Client: The target is a reactive intermediate/imine deaminase from Synechococcales, with this sequence: MKKLIKNTGLFAITCLTNTFLAYPVFSQVQTFRSLSAPSSPYSGATRAGNTIYVGGVIGLSDNEKSLVPGGIEEEANAAFDHVIAMVEKAGGEKTDIAKCIVLVSNIDYFPDLNKVFKEKFPTAPPTRSTIVVDKIPMEAAIEVECTAYNKQ

The starting design is a 69-residue minibinder: MEPKDYANLLHKAARGLAKDREERRAFYREAREVLERYRDGGLSAEEARRELLRAFRRLVRAVRRRLAA

The two are predicted to dock like this:
Amino acid sequence: MKKLIKNTGLFAITCLTNTFLAYPVFSQVQTFRSLSAPSSPYSGATRAGNTIYVGGVIGLSDNEKSLVPGGIEEEANAAFDHVIAMVEKAGGEKTDIAKCIVLVSNIDYFPDLNKVFKEKFPTAPPTRSTIVVDKIPMEAAIEVECTAYNKQ
Amino acid sequence: MEPKDYANLLHKAARGLAKDREERRAFYREAREVLERYRDGGLSAEEARRELLRAFRRLVRAVRRRLAA
Repeated sequence: MKKLIKNTGLFAITCLTNTFLAYPVFSQVQTFRSLSAPSSPYSGATRAGNTIYVGGVIGLSDNEKSLVPGGIEEEANAAFDHVIAMVEKAGGEKTDIAKCIVLVSNIDYFPDLNKVFKEKFPTAPPTRSTIVVDKIPMEAAIEVECTAYNKQ
Repeated sequence: MEPKDYANLLHKAARGLAKDREERRAFYREAREVLERYRDGGLSAEEARRELLRAFRRLVRAVRRRLAA
């Protein structure tokens, strides 16, 4: 009789301790300062649960004051590398990138954009929407925004 | 043609002229500096295009020197 009551009490305590492990914190958005533009007034990436958002990235040089030299090919290469680095900083991997939105300032940039995109995502590429816009900040040739999914 | 679009044509030509990225670096830096001066109002569009072409011609001369060696 006493052994059974103690064992029942222990099971009840064990059940209560397991409920503490289920306390949700998933509503909170984590923010990550940009690696390529640390002075920016907005986050380089945010993470909401399993979803990673990387904000619009242009092909900045390491000093964030100028674009990488070389035009669309070099700017695209740098912009996608910055996106991948931000996904990694937020706990993801390149292969977790599911969707990209790409802005270009000239329709004639598509062949160079496509070349770089294939080099960055040779297998299982993300979905991509590409839009021609009049101007991008700093007169950039390209701006990239991507979304990643990474199950924690 | 806007100076940045002209620079893009010259970037493409530079890739065909000098396959080694390191050989193109000086031209790429010079072109960026011209475009920054244009953006900041220090050059007219015509002046910027002329300076871009001068920078490209320096690359052409450097490649010709390499091929003559």

How does it sit on the target?

Consultant: Two helices make the contacts. On helix 1, the binder's K4 reaches the target's S105 and E139, D5 hydrogen-bonds to N106, N8 rests on Y109, H11 bonds to the G70 backbone, and R15 forms salt bridges with E73 and D112. On helix 2, R21 pairs with the target's E74, Y28 and R32 lie against the loop around P69, and R39 leans on E139. All structures and outcomes here are computed, not measured in experiments.

Client: What happens with N8->S and R24->F in the binder?

Consultant: That variant underperforms badly in silico and has no reliable pose. N8 originally touches the target's Y109, while R24 only grazes E74. Either mutation could be responsible, and neither is kept.

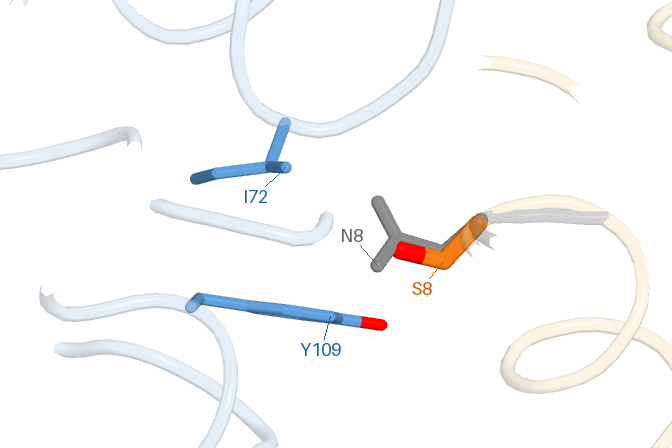
N8->S overlaid on the earlier pose near I72 and Y109, with the old side chain gray, the new one orange and target residues blue. The close-ups each come from a single predicted structure, whose polar contacts are dashed; the description keeps to bonds found in a majority of the models.

Client: And Y28->R?

Consultant: It underperforms the starting design in silico, with its placement uncertain. The tyrosine covers the target's P69, G70 and E74, and a flexible arginine is probably a poor substitute for that flat ring.

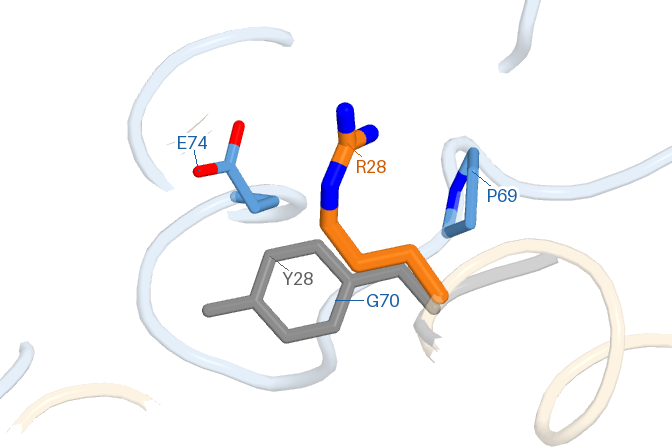
Y28->R superimposed on the earlier pose, beside the target's P69, G70 and E74.

Client: How does R15->N fare?

Consultant: In silico it underperforms by a wide margin, and no dependable pose emerges. Arginine bridges the target's E73 and D112. Asparagine is shorter and neutral, so it cannot supply those salt bridges.

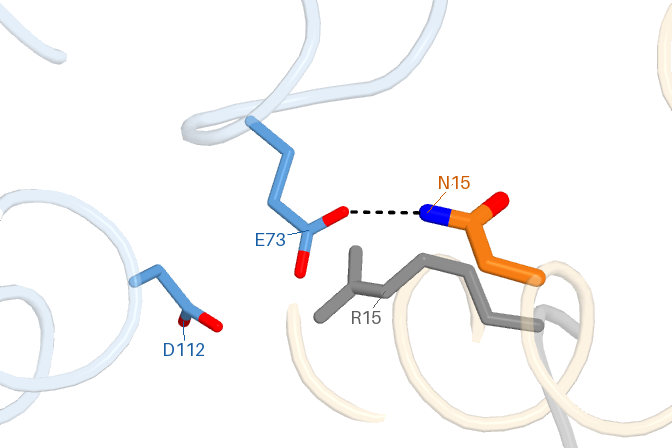
R15->N with the target's E73 and D112.

Client: What about N8->I alone?

Consultant: This variant also underperforms heavily in silico. The asparagine's contact with the target's Y109 gives way to an uncertain arrangement, so simply making this position hydrophobic does not appear to be enough.

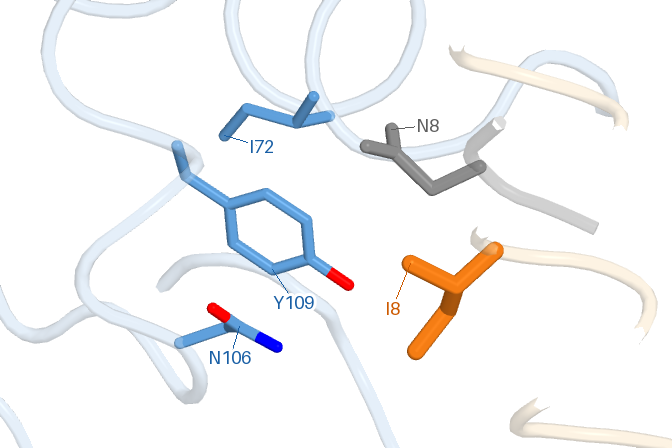
N8->I among the target's I72, N106 and Y109.

Client: What does R39->H do?

Consultant: It underperforms in silico. Both side chains rest against the target's E139, so the contacts don't explain the difference. Losing positive charge near a glutamate is one possibility.

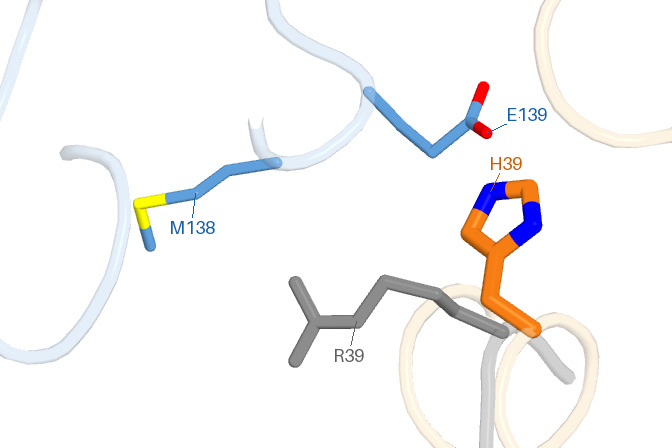
R39->H next to the target's M138 and E139.

Client: Suppose R15->V comes with R21->F?

Consultant: The pair greatly underperforms in silico, leaving no trustworthy pose. Hydrophobic groups replace the arginines that pair with the target's E73, D112 and E74. That looks a poor match for an acidic surface, though their separate effects are unknown.

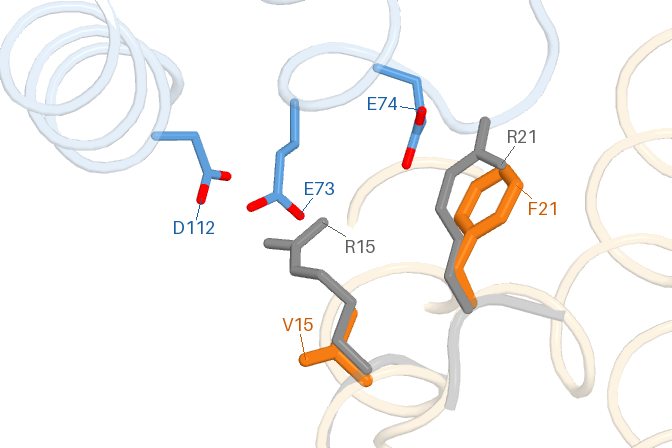
R15->V and R21->F laid over the earlier pose, with the target's E73, E74 and D112.

Client: And R21->E?

Consultant: Reversing that charge underperforms in silico. The salt bridge to the target's E74 disappears, and the glutamate finds no lasting partner, plausibly because like charges repel. The binder's R29 gains contact with P69 and its E36 bonds to S66, apparently without making up the loss. The starting design remains the best design so far.

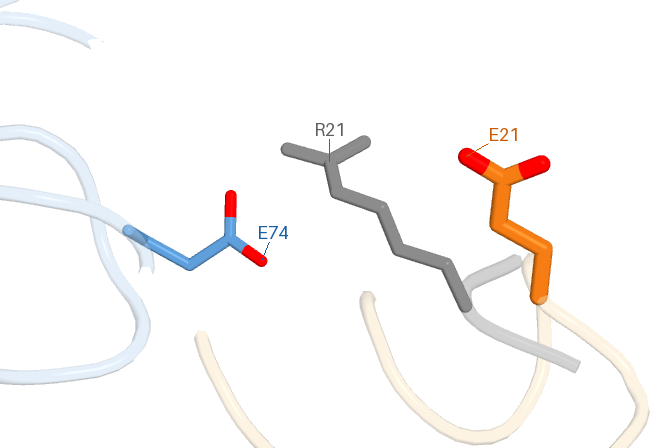
R21->E and the target's E74.

Client: What about N8->Y with R32->L?

Consultant: This variant strongly outperforms the starting design in silico. Where asparagine touches just the target's Y109, tyrosine nestles against I72, D108 and Y109 and hydrogen-bonds to the D108 backbone. L32 keeps the arginine's contact with P69, a nonpolar ring that should suit leucine. The contacts change more at position 8, but neither mutation can take sole credit. Both carry forward in the best design so far.

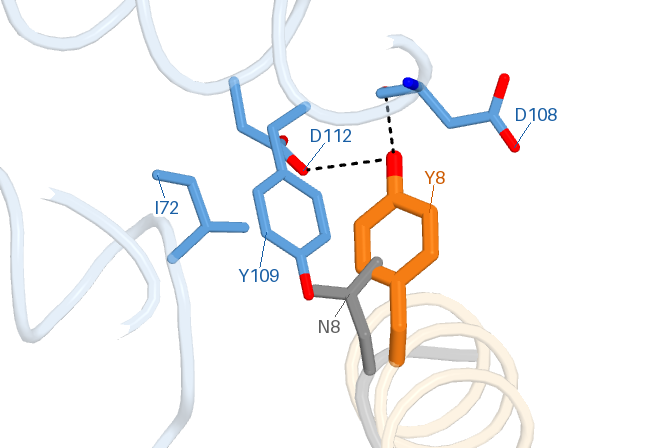
N8->Y with the target's I72, D108, Y109 and D112.

Client: On that background, how do R21->D and R24->H fare?

Consultant: Together they underperform severely in silico, and the pose becomes unreliable. R21's salt bridge partner, the target's E74, would now face another acid, while R24 has only a glancing contact to lose. Repulsion fits the R21->E result, although the histidine may contribute.

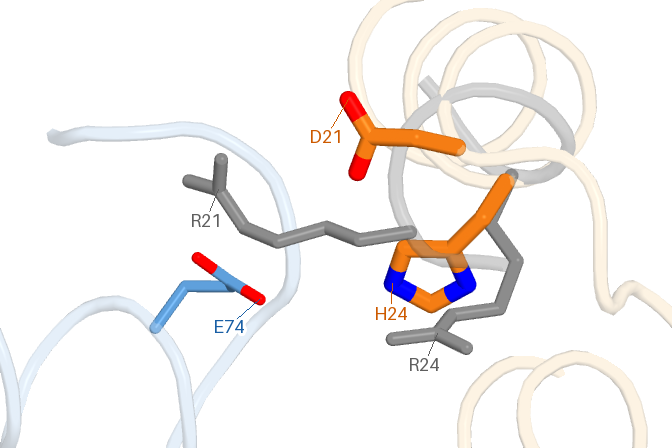
R21->D and R24->H overlaid on the earlier pose, near the target's E74.

Client: What happens with R15->E?

Consultant: In silico, it underperforms the best design so far. The arginine's salt bridges are replaced by a negative charge close to the target's E73 and D112, which is likely repulsive. The binder's K12 picks up a salt bridge to D112, but that seems insufficient.

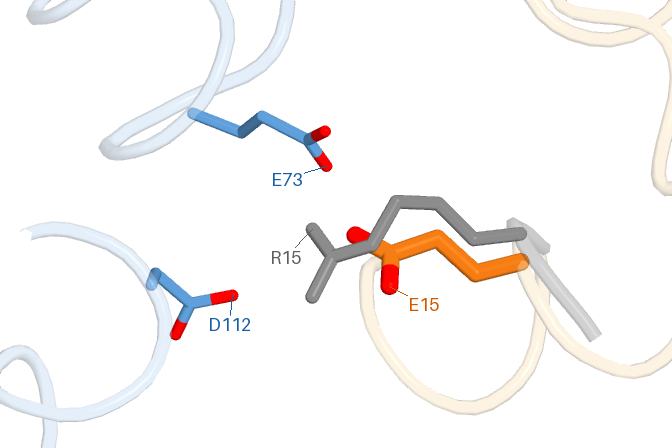
R15->E beside the target's E73 and D112.

Client: And K4->Y with R39->Q?

Consultant: The combination underperforms sharply in silico, with no credible pose. In the best design so far, K4 hydrogen-bonds to the target's S105 and the backbone of E139 and A140, while R39 lies against E139. Removing both positive charges around that loop may be the cost, but the mutations can't be judged separately.

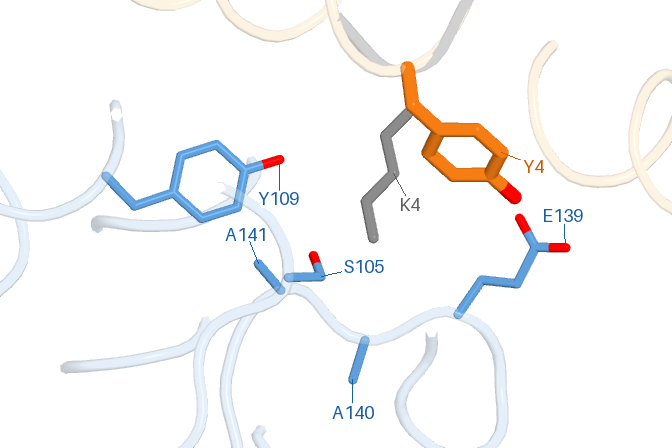
K4->Y superimposed on the earlier pose, with the target's S105, Y109, E139, A140 and A141.

Client: How about D5->Y?

Consultant: It outperforms the best design so far in silico and takes its place. Aspartate offers a hydrogen bond to the target's N106. Tyrosine instead lies across N106 and D108 and hydrogen-bonds to D108. The gain probably comes from broader contact and from putting a hydrogen-bond donor near an acid in place of a negative charge.

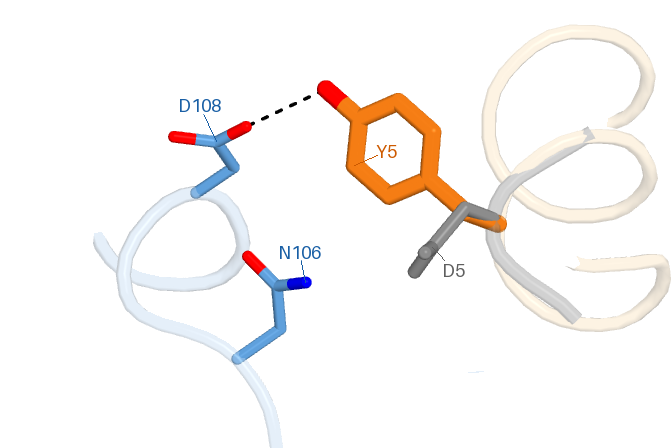
D5->Y with the target's N106 and D108.

Client: Then what do Y5->F and R21->I do?

Consultant: That variant underperforms in silico. Phenylalanine still touches the target's D108 but loses the hydrogen bond and the N106 contact. Isoleucine merely brushes E74, where arginine makes a salt bridge. Either loss could matter, and a new contact between the binder's R29 and P69 doesn't appear to offset them. Y5 and R21 stay.

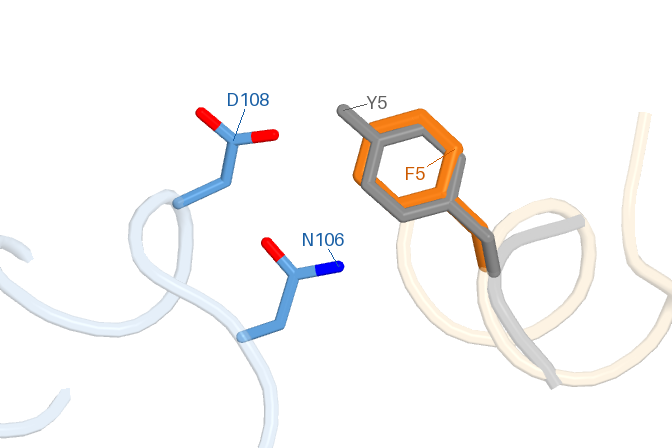
Y5->F near the target's N106 and D108.

Client: What about Y28->K and L32->K?

Consultant: The two lysines underperform by a large margin in silico. K28 retains the tyrosine's contacts with the target's P69 and G70 and forms a salt bridge with E74, while K32 keeps P69 and adds L67. Elsewhere, though, the binder's H11 loses its bond to the G70 backbone and R21 no longer lies snugly against E74. A new salt bridge may not be worth disturbing its neighbors.

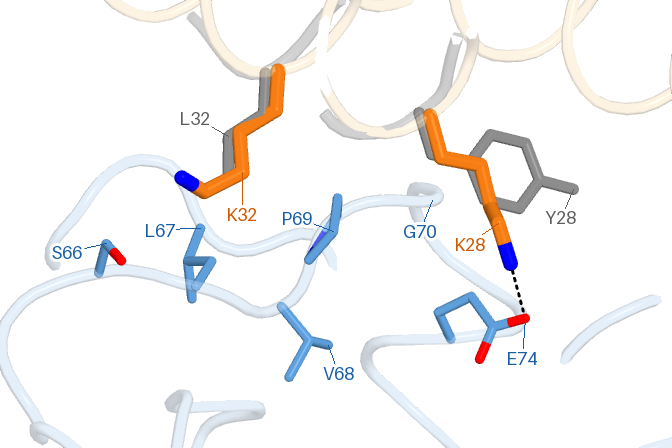
Y28->K and L32->K along the target's S66, L67, V68, P69, G70 and E74.

Client: And K4->N with R15->Y?

Consultant: In silico this pairing greatly underperforms, and its position on the target is uncertain. It removes the lysine that bonds to the target's S105, E139 and A140, along with the arginine that bridges E73 and D112. The result fits the other substitutions of R15, though K4->N may share the blame.

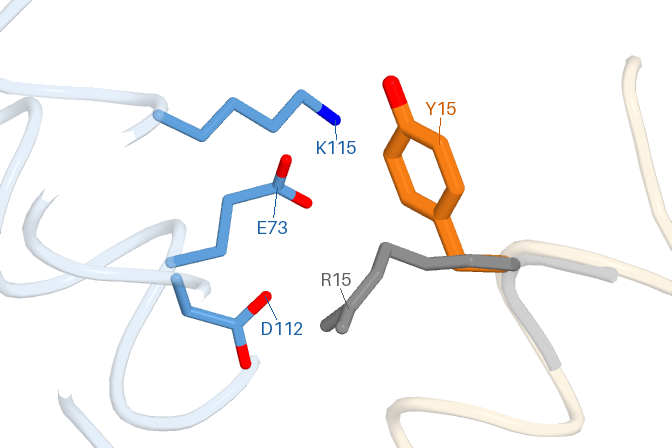
R15->Y laid over the earlier pose, with the target's E73, D112 and K115.

Client: How does Y8->W fare?

Consultant: Tryptophan underperforms tyrosine in silico. It keeps contact with the target's D108 and Y109 and hydrogen-bonds to D112, but gives up I72 and the bond to the D108 backbone. Tyrosine's particular shape and hydroxyl seem to count for more than ring size.

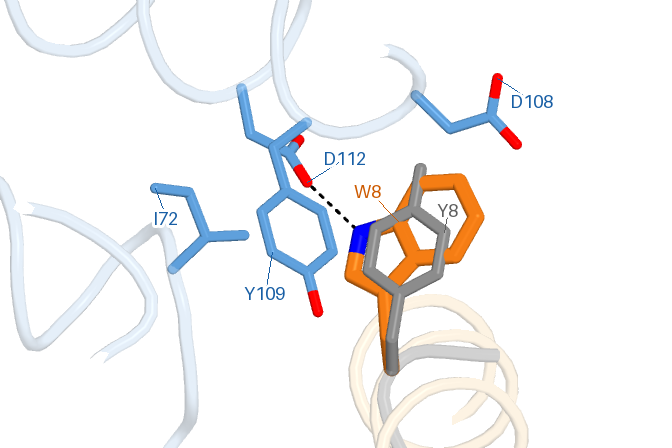
Y8->W among the target's I72, D108, Y109 and D112.

Client: And Y8->S?

Consultant: It underperforms dramatically in silico. Serine scarcely reaches the target's Y109 and loses I72 and D108, although the binder's R29 gains contact with P69. Serine has a hydroxyl too, but presumably lacks the reach and surface to fill this spot. Because L32 is unchanged, this shows that the design's predicted advantage depends on position 8.

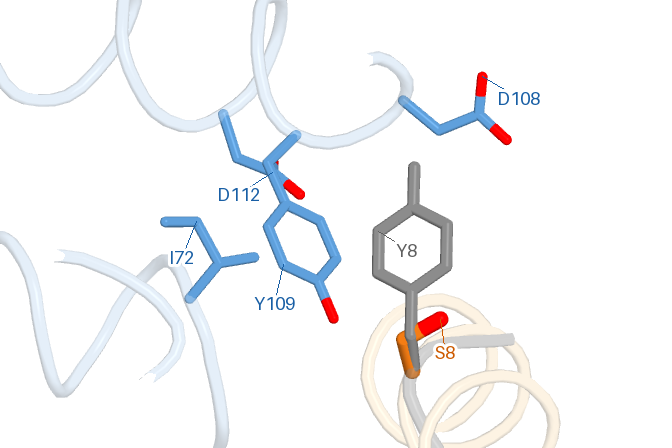
Y8->S with the target's I72, D108, Y109 and D112.

Client: Which design is best overall?

Consultant: The one carrying D5->Y, N8->Y and R32->L. It far outperforms the starting design in silico, and its interface is predicted with confidence.

Its sequence is: MEPKYYAYLLHKAARGLAKDREERRAFYREALEVLERYRDGGLSAEEARRELLRAFRRLVRAVRRRLAA

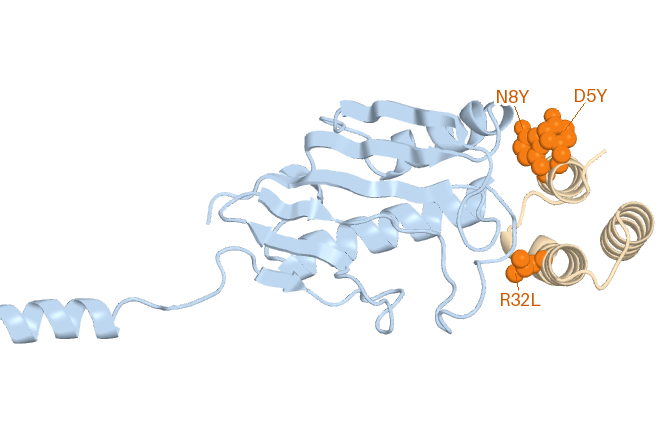
The whole final complex, with the target pale blue, the binder pale orange and the side chains that differ from the start as orange spheres.

Client: So what does this target want from a binder?

Consultant: The predictions favor tyrosines on helix 1 that both cover surface and donate hydrogen bonds: Y8 against the target's I72, D108 and Y109, and Y5 across N106 and D108. They also favor long, positive side chains facing the acids, with R15 at E73 and D112 and R21 at E74.

Over the target's P69 and G70, they favor the ring of Y28, with H11 bonded to the backbone. L32 is compatible there, though its own benefit is unproven. Near E139, R39 is preferred to histidine, and K4 looks worth keeping, although it changes only alongside other mutations.

The predictions argue against acidic or neutral replacements at 15 and 21, and against arginine at 28 or paired lysines at 28 and 32. At position 8, they disfavor small or branched side chains, and even tryptophan falls short of tyrosine.